An aspartate marked one end of the binding site on this ACT domain-containing protein from Anaerococcus murdochii. It lay among other acidic residues, where a loop entered an exposed strand running beside a helix.

Target sequence: MDKNPIVGMSDVGEFTSFKITEYLMNRKVGYIKNVLDIFQYMHIPVEHIPTSIDSISILVRSEYLEDSSKKSSIVNAINNSFDLDELVVRDFLKSIAIVGEGLKDQMTTALYIISDVLNQNQIKIEYIIQGASNNSLFILINKKDEKLCLKSLYKAIYEDKVLDK

Starting binder, a 71-residue miniprotein: MSVKELIELFEKSFDKYKDASKELIERVYKEGYDVIKLRKLPESDEEYSVYRAVVKKGDEELSYKFLKRKN

Predicted structure:
Amino acid sequence: MDKNPIVGMSDVGEFTSFKITEYLMNRKVGYIKNVLDIFQYMHIPVEHIPTSIDSISILVRSEYLEDSSKKSSIVNAINNSFDLDELVVRDFLKSIAIVGEGLKDQMTTALYIISDVLNQNQIKIEYIIQGASNNSLFILINKKDEKLCLKSLYKAIYEDKVLDK
Amino acid sequence: MSVKELIELFEKSFDKYKDASKELIERVYKEGYDVIKLRKLPESDEEYSVYRAVVKKGDEELSYKFLKRKN
Repeated sequence: MDKNPIVGMSDVGEFTSFKITEYLMNRKVGYIKNVLDIFQYMHIPVEHIPTSIDSISILVRSEYLEDSSKKSSIVNAINNSFDLDELVVRDFLKSIAIVGEGLKDQMTTALYIISDVLNQNQIKIEYIIQGASNNSLFILINKKDEKLCLKSLYKAIYEDKVLDK
Repeated sequence: MSVKELIELFEKSFDKYKDASKELIERVYKEGYDVIKLRKLPESDEEYSVYRAVVKKGDEELSYKFLKRKN
């Protein structure tokens, strides 16, 4: 009997995040659409859009921003479109995808183990996104932690088989 | 967005921040600095928002204040 819900883990790319904070954002109809209009105009694919009450992060693959004028144009367009309280641009985010059909039924257990491993190795989770299909988990970390993260998770899951129990 | 449009954004600065706004534009558009943070400051009022911009190139970070007129 195989109890491990995880089929694979891999680095799936490097991301830049644009985090916009504005008081009362969640009360403004169309706010997210207006943010996304900027990225559509710039022809930049958006991959993840985590939100809070007052904040939205737009996560894009860094390869679409290699021309430094694109970052400046996006920042200027955002600042021109909103009376924002804060904008933070962060590079060097690595996305670790953790996938498996078994995650549909065992996500809580997988998250417990993954979080424990990352905590023991002092790896900060910058973003965490459960894939819409429920068979994947995306953990975004600083690029500097990528090798330790993959090594530690591989050891716990495939060598020590902590999820097989 | 063009250099002209960015210049228009910063032309609305009061005299207090005029020199800082010009230097910010030069860092970003002539010297290749990236804007990594904008933060609205408490001295903002009903007519103008005051922002601090942080810009970065390699290991060098610089910051500048500018004004933005509220619509």

All structures were computed, and every binding outcome was judged from those models rather than measured.

The binder's first strand paired with the target's strand through backbone hydrogen bonds from Ile36, Leu38 and Lys40 to the target's Val89, Leu87 and Asp85, respectively. Its second helix met the target's helix. This design was the first lead, and each mutant was made from, and compared with, the current lead.

## Mutant 1

With Met1→Ala + Lys40→Glu, predicted affinity fell sharply, and no reliable complex could be modelled. The binder's Met1 had made no lasting contact, but Lys40 had formed salt bridges with the target's Asp83 and Asp85. A carboxylate there would probably repel them, making the charge reversal the likelier cause.

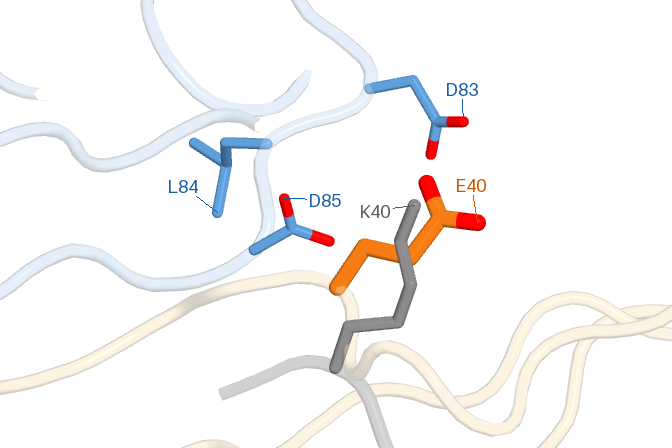
Lys40→Glu overlaid on the earlier pose near the target's Asp83 and Asp85, with the old side chain gray, the new one orange and target residues blue. Here and below, any dashes link polar atoms that lie close in one sampled model; only those that persist from model to model count as bonds in the text.

## Mutant 2

Leu38→Met + Lys68→Glu caused a steep fall in predicted affinity and left the binding pose uncertain. Leu38 had nestled against the target's Val75, Asn79 and Leu87, while Lys68, on the binder's third strand, had hydrogen-bonded to the target's Asn79 and the backbone of Phe82. Methionine is more flexible than leucine, and glutamate cannot donate hydrogen bonds to backbone carbonyls, so either could have been responsible.

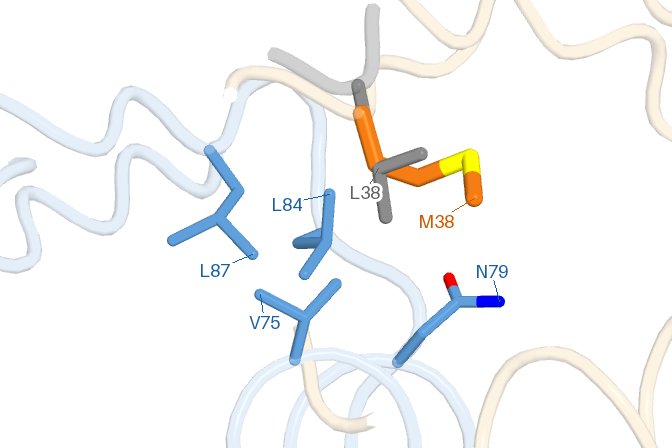
Leu38→Met overlaid on the earlier pose, with the target's Val75, Asn79 and Leu87.

## Mutant 3

For Tyr29→Arg + Lys40→Arg, predicted affinity fell a long way, and the model found no dependable pose. Tyr29, on the binder's second helix, had rested against the target's Ser72. Arginine there removed an aromatic surface and may have put positive charge near the target's Lys71. Position 40 kept its charge, but the two effects could not be separated here.

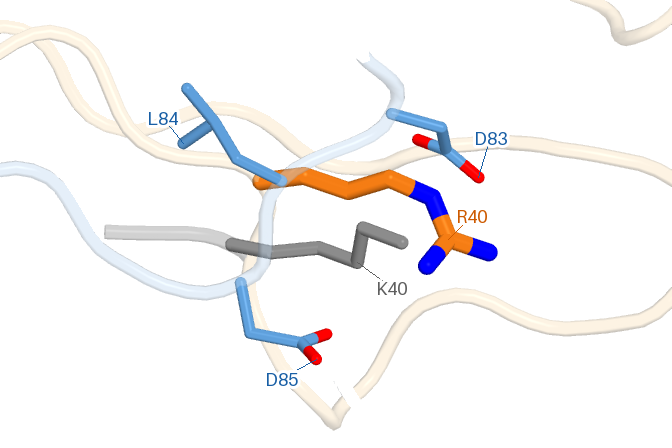
Lys40→Arg overlaid on the earlier pose, with the target's Asp83, Leu84 and Asp85.

## Mutant 4

Met1→Leu + Asp34→Ile left predicted affinity essentially unchanged. Position 1 stayed clear of the target. On the binder's first strand, Ile34 traded a salt bridge with the target's Lys71 for nonpolar contact with that lysine and the target's Ser68, while Leu38 lost touch with the target's Val75. The salt bridge thus appeared replaceable, and the current lead stood.

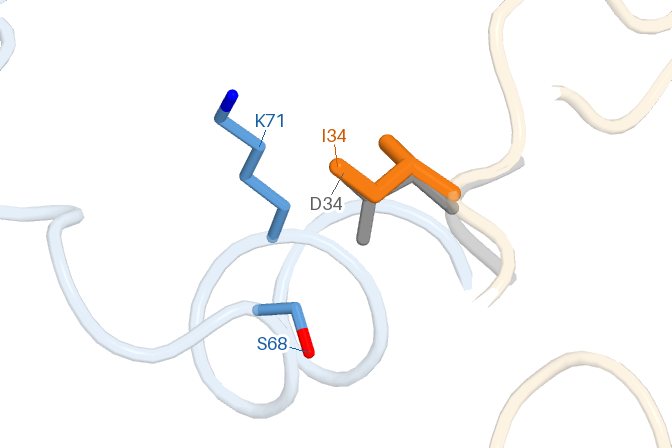
Asp34→Ile beside the target's Ser68 and Lys71.

## Mutant 5

Predicted affinity fell heavily with Lys37→Glu + Arg39→Met, and no trustworthy complex emerged. The binder's Lys37 had formed a salt bridge with the target's Glu86, and Arg39 had grazed the target's Asp85 and Glu86. Removing both positive charges and adding a negative one probably made this strand a poor partner for its acidic neighbour.

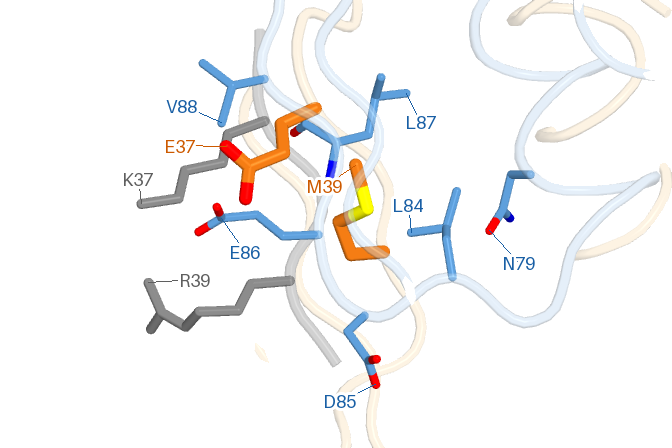
Lys37→Glu + Arg39→Met overlaid on the earlier pose, with target residues including Asp85, Glu86 and Val88.

## Mutant 6

With Ser21→Val + Glu26→Asp + Arg39→Lys, predicted affinity rose. Unlike the arginine before it, Lys39 lay against the target's Glu86 and formed a salt bridge with it. Positions 21 and 26, in the binder's second helix, made no persistent contact before or after, and Leu38 lost contact with the target's Val75. The new ion pair was a plausible contributor but was not tested alone. All three substitutions entered the current lead.

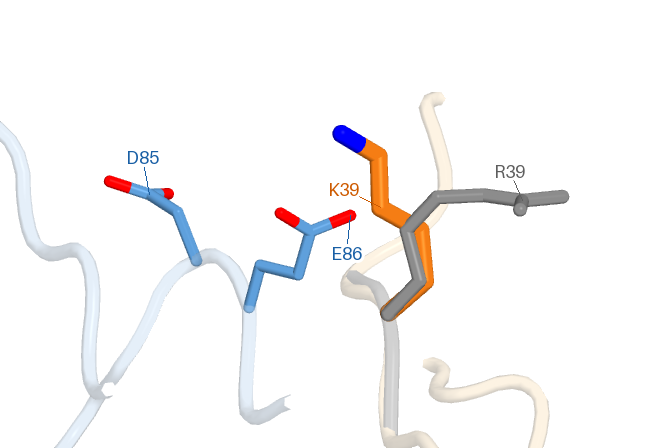
Arg39→Lys beside the target's Asp85 and Glu86.

## Mutant 7

Leu6→Ile + Ile36→Lys + Lys40→Leu produced a large fall in predicted affinity, with no credible pose. Leu6, in the binder's first helix, had been outside the interface. Ile36 had bonded through its backbone to the target's Val89, and lysine favors a strand less than isoleucine does. Leucine at 40 could not preserve the salt bridges to the target's Asp83 and Asp85, so either strand substitution might have done the damage.

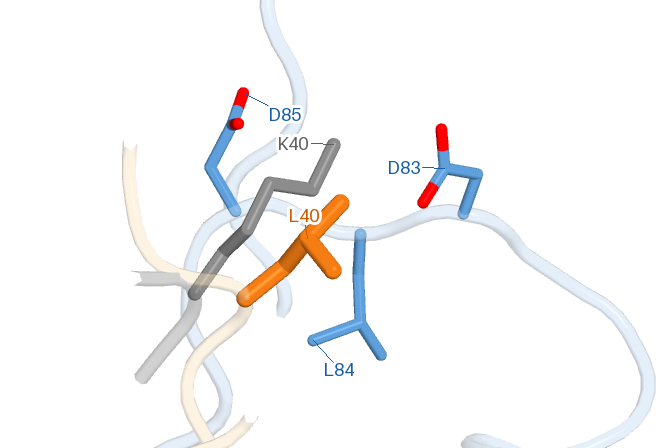
Lys40→Leu overlaid on the earlier pose, with the target's Asp83, Leu84 and Asp85.

## Mutant 8

After Ile36→Phe + Lys37→Asp, predicted affinity fell steeply, and the binder could not be placed reliably. As in mutant 5, an acid replaced the lysine paired with the target's Glu86, suggesting repulsion. The bulky ring at position 36 might also have disturbed the backbone pairing with the target's Val89.

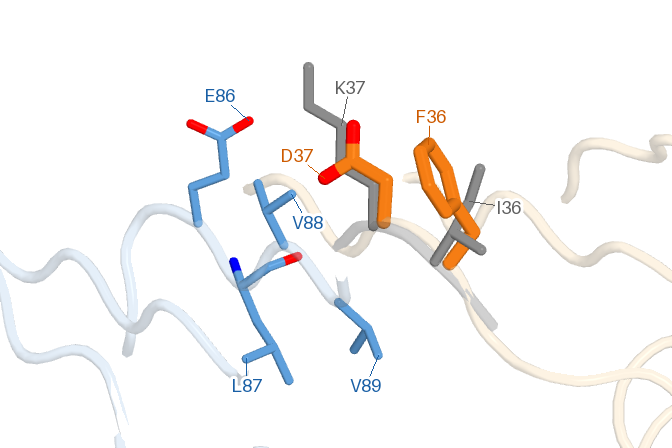
Ile36→Phe + Lys37→Asp, with the target's Glu86, Leu87, Val88 and Val89.

## Mutant 9

Leu6→Lys + Lys39→Arg made little difference to predicted affinity, and the current lead was kept. The binder's Lys6 only brushed the target's Asn80. Arg39 gave up the salt bridge to the target's Glu86 and returned to glancing contact. That this cost so little cautioned against crediting Lys39 alone for the rise in mutant 6.

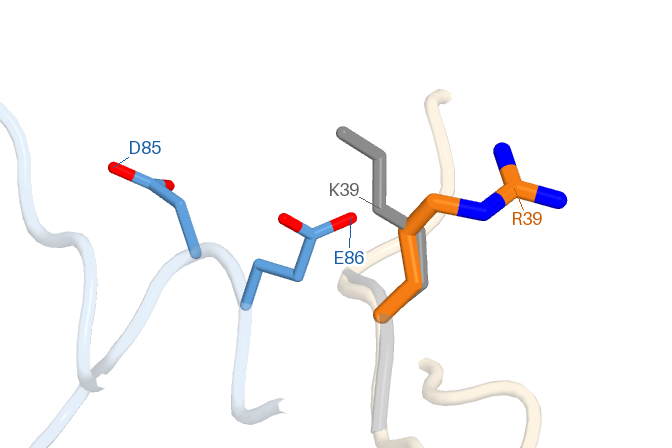
Lys39→Arg beside the target's Asp85 and Glu86.

## Mutant 10

Predicted affinity fell with Leu9→Ile + Lys68→Arg. Ile9, in the binder's first helix, just reached the target's Asn76. Arg68 kept a hydrogen bond to the backbone of the target's Asn79 and added one to that of Asn80, along with a salt bridge to Asp83. However, it lost the bonds to the target's Phe82 backbone and Asn79 side chain. Lysine's compact amino group may have fitted this helix end better, although Ile9 could also have contributed.

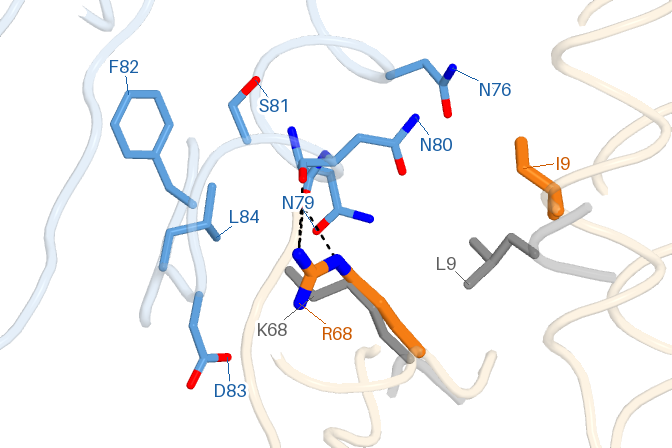
Leu9→Ile + Lys68→Arg, with target residues including Asn76, Asn79, Asn80, Phe82 and Asp83.

## Mutant 11

Ile7→Val + Lys40→Arg raised predicted affinity. Position 7, in the binder's first helix, stayed away from the target. Arg40 retained the salt bridges to the target's Asp83 and Asp85 and added a hydrogen bond to the Leu84 backbone, as its broad guanidinium group allowed. Elsewhere, the binder's Lys22 settled against the target's Asn76, and Ile25 against both Val75 and Asn76, although the Lys37 salt bridge and Ser49 hydrogen bond were lost.

Both substitutions joined the current lead. Since Arg40 was accommodated here, Tyr29→Arg became the likelier culprit in mutant 3.

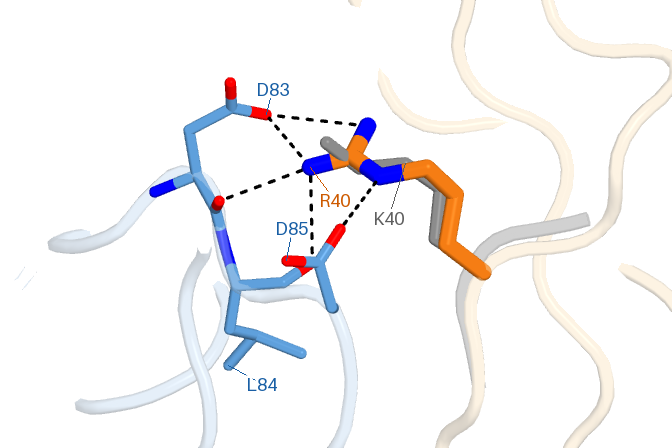
Lys40→Arg beside the target's Asp83, Leu84 and Asp85.

## Mutant 12

With Ser44→Gly + Ser49→Tyr, predicted affinity rose. On the binder's second strand, Tyr49 lay against the target's Asp83, which the serine had by then scarcely reached. Arg40 released the target's Asp83 and Leu84 but held Asp85, and Lys39 regained close contact with the target's Glu86. The larger ring may have covered the target's loop better, while Gly44, which made no contact, may have eased a binder loop. Both were carried into the current lead.

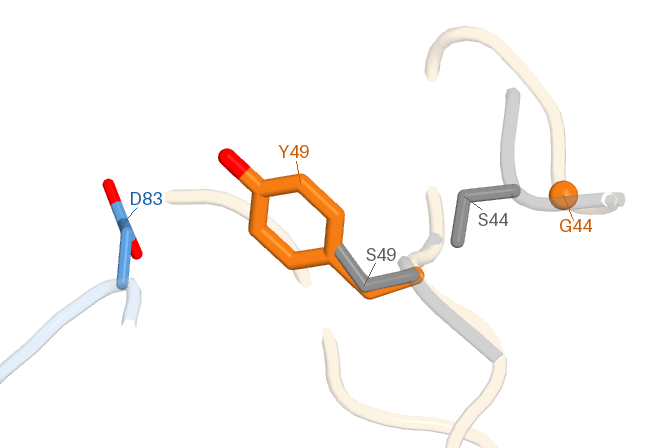
Ser44→Gly + Ser49→Tyr, with the target's Asp83.

## Mutant 13

Val54→Thr + Phe66→Ile brought a large fall in predicted affinity. Position 54, on the binder's second strand, touched the target in neither form, and position 66, on the third, lost only a marginal contact with the target's Asn79. The binder's Lys37 left the target's Val88, but it and Lys68 gained salt bridges. These contacts did not explain the fall; poorer hydrophobic packing within the binder was one possibility.

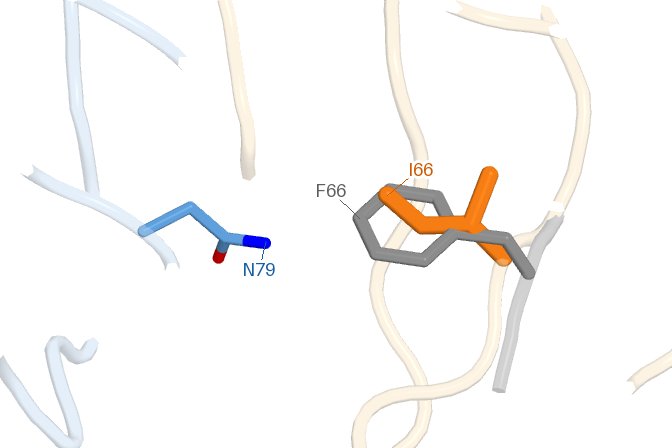
Phe66→Ile near the target's Asn79.

## Mutant 14

Predicted affinity fell sharply for Leu38→Phe + Asn71→Glu, which yielded no convincing pose. The binder's terminal Asn71 had made no stable contact, whereas Leu38 had fitted between the target's Asn79 and Leu87. Together with mutant 2, this suggested a space suited to leucine's shape rather than to any hydrophobic residue, though neither mutant isolated the position.

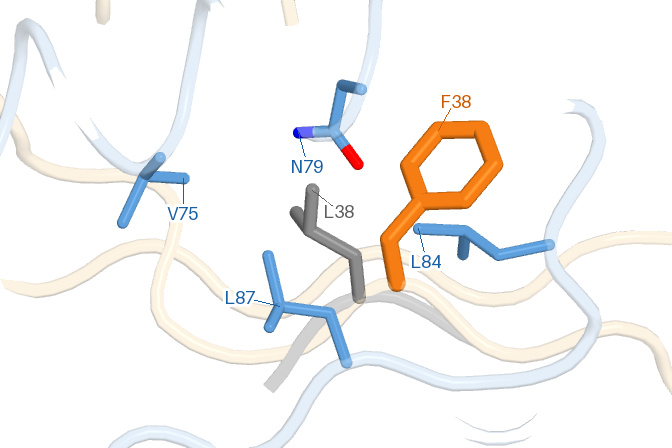
Leu38→Phe overlaid on the earlier pose, with the target's Val75, Asn79 and Leu87.

## Mutant 15

Ile25→Leu + Asp34→Glu + Arg40→Lys lowered predicted affinity greatly. Glu34 kept the salt bridge to the target's Lys71 and, like aspartate, sat near the target's like-charged Asp91. Lys40 still paired with the target's Asp85. The clearest losses were along the binder's second helix: Leu25 no longer met the target's Val75 and Asn76, Lys22 left Asn76, and Asp26 lost the hydrogen bonds it had acquired to the target's Ser72 and Asn76. New salt bridges from the binder's Lys37 and Lys68 apparently did not compensate.

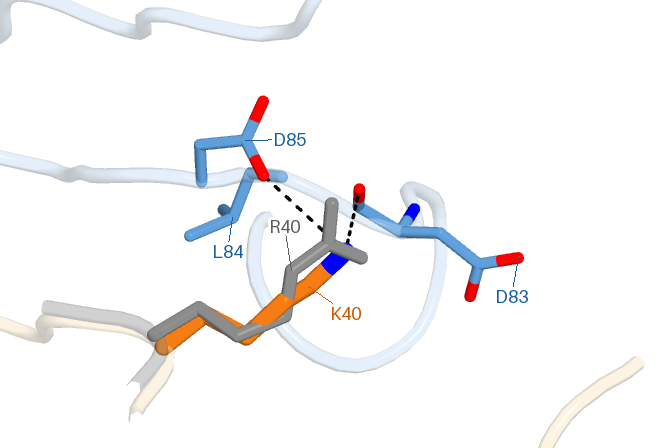
Arg40→Lys beside the target's Asp83, Leu84 and Asp85.

## Mutant 16

With Tyr29→Phe + Arg40→Lys, predicted affinity fell far below that of the current lead. Tyr29 had spanned the target's Lys71, Ser72 and Val75, whereas phenylalanine touched only Ser72. Lys40 held the target's Asp85, but the binder's Lys22 and Ile25 lost their contacts with the target's helix. Those contacts had appeared in the mutant introducing Arg40 and vanished in both that reverted it, hinting that arginine helped position the binder. Companion substitutions left this unproven.

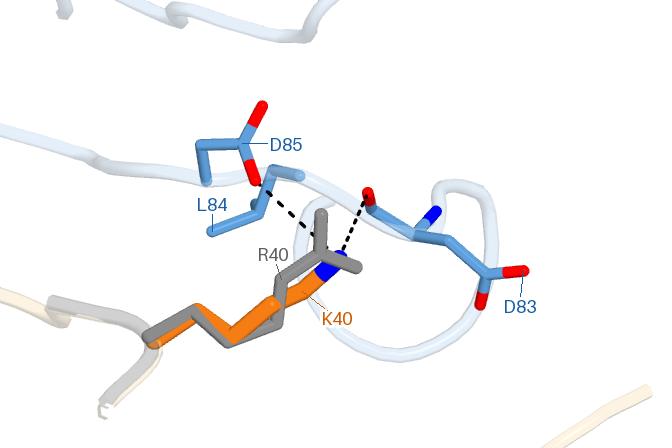
Arg40→Lys with the target's Asp83, Leu84 and Asp85.

## What the predictions favored

The best design was mutant 12, which had a confidently modelled interface and far higher predicted affinity than the start. It carried Ile7→Val + Ser21→Val + Glu26→Asp + Arg39→Lys + Lys40→Arg + Ser44→Gly + Ser49→Tyr.

Final sequence: MSVKELVELFEKSFDKYKDAVKELIDRVYKEGYDVIKLKRLPEGDEEYYVYRAVVKKGDEELSYKFLKRKN

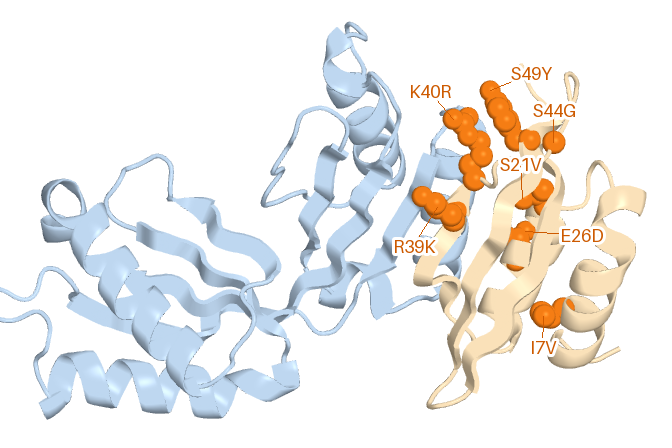
The final complex, with the target pale blue, the binder pale orange and side chains that differ from the start as orange spheres.

The predictions favored a binder strand paired with the target's through positions 36, 38 and 40, with isoleucine at 36 and leucine at 38. Facing the target's Asp85 and Glu86, they favored positive side chains: lysine at 37, lysine or arginine at 39, and probably arginine at 40. In the best design, the binder's Tyr49 and Tyr51 covered the target's Asp83 and Leu84, while Lys68 hydrogen-bonded to the backbone of the target's Asn79 and Phe82. Along the target's helix, the preferred arrangement combined close packing by the binder's Lys22, Ile25, Tyr29 and Val35 with hydrogen bonds from Asp26. Position 34 accepted either aspartate or isoleucine.

Although substitutions were always tested in combination, the predictions argued against acids at binder positions 37, 40 and 68, against losing the charge at 40, and against replacing Ile36, Leu38 or Tyr29. They also disfavored changing Val54 and Phe66 together, and extra salt bridges did not rescue designs that lost contact with the target's helix.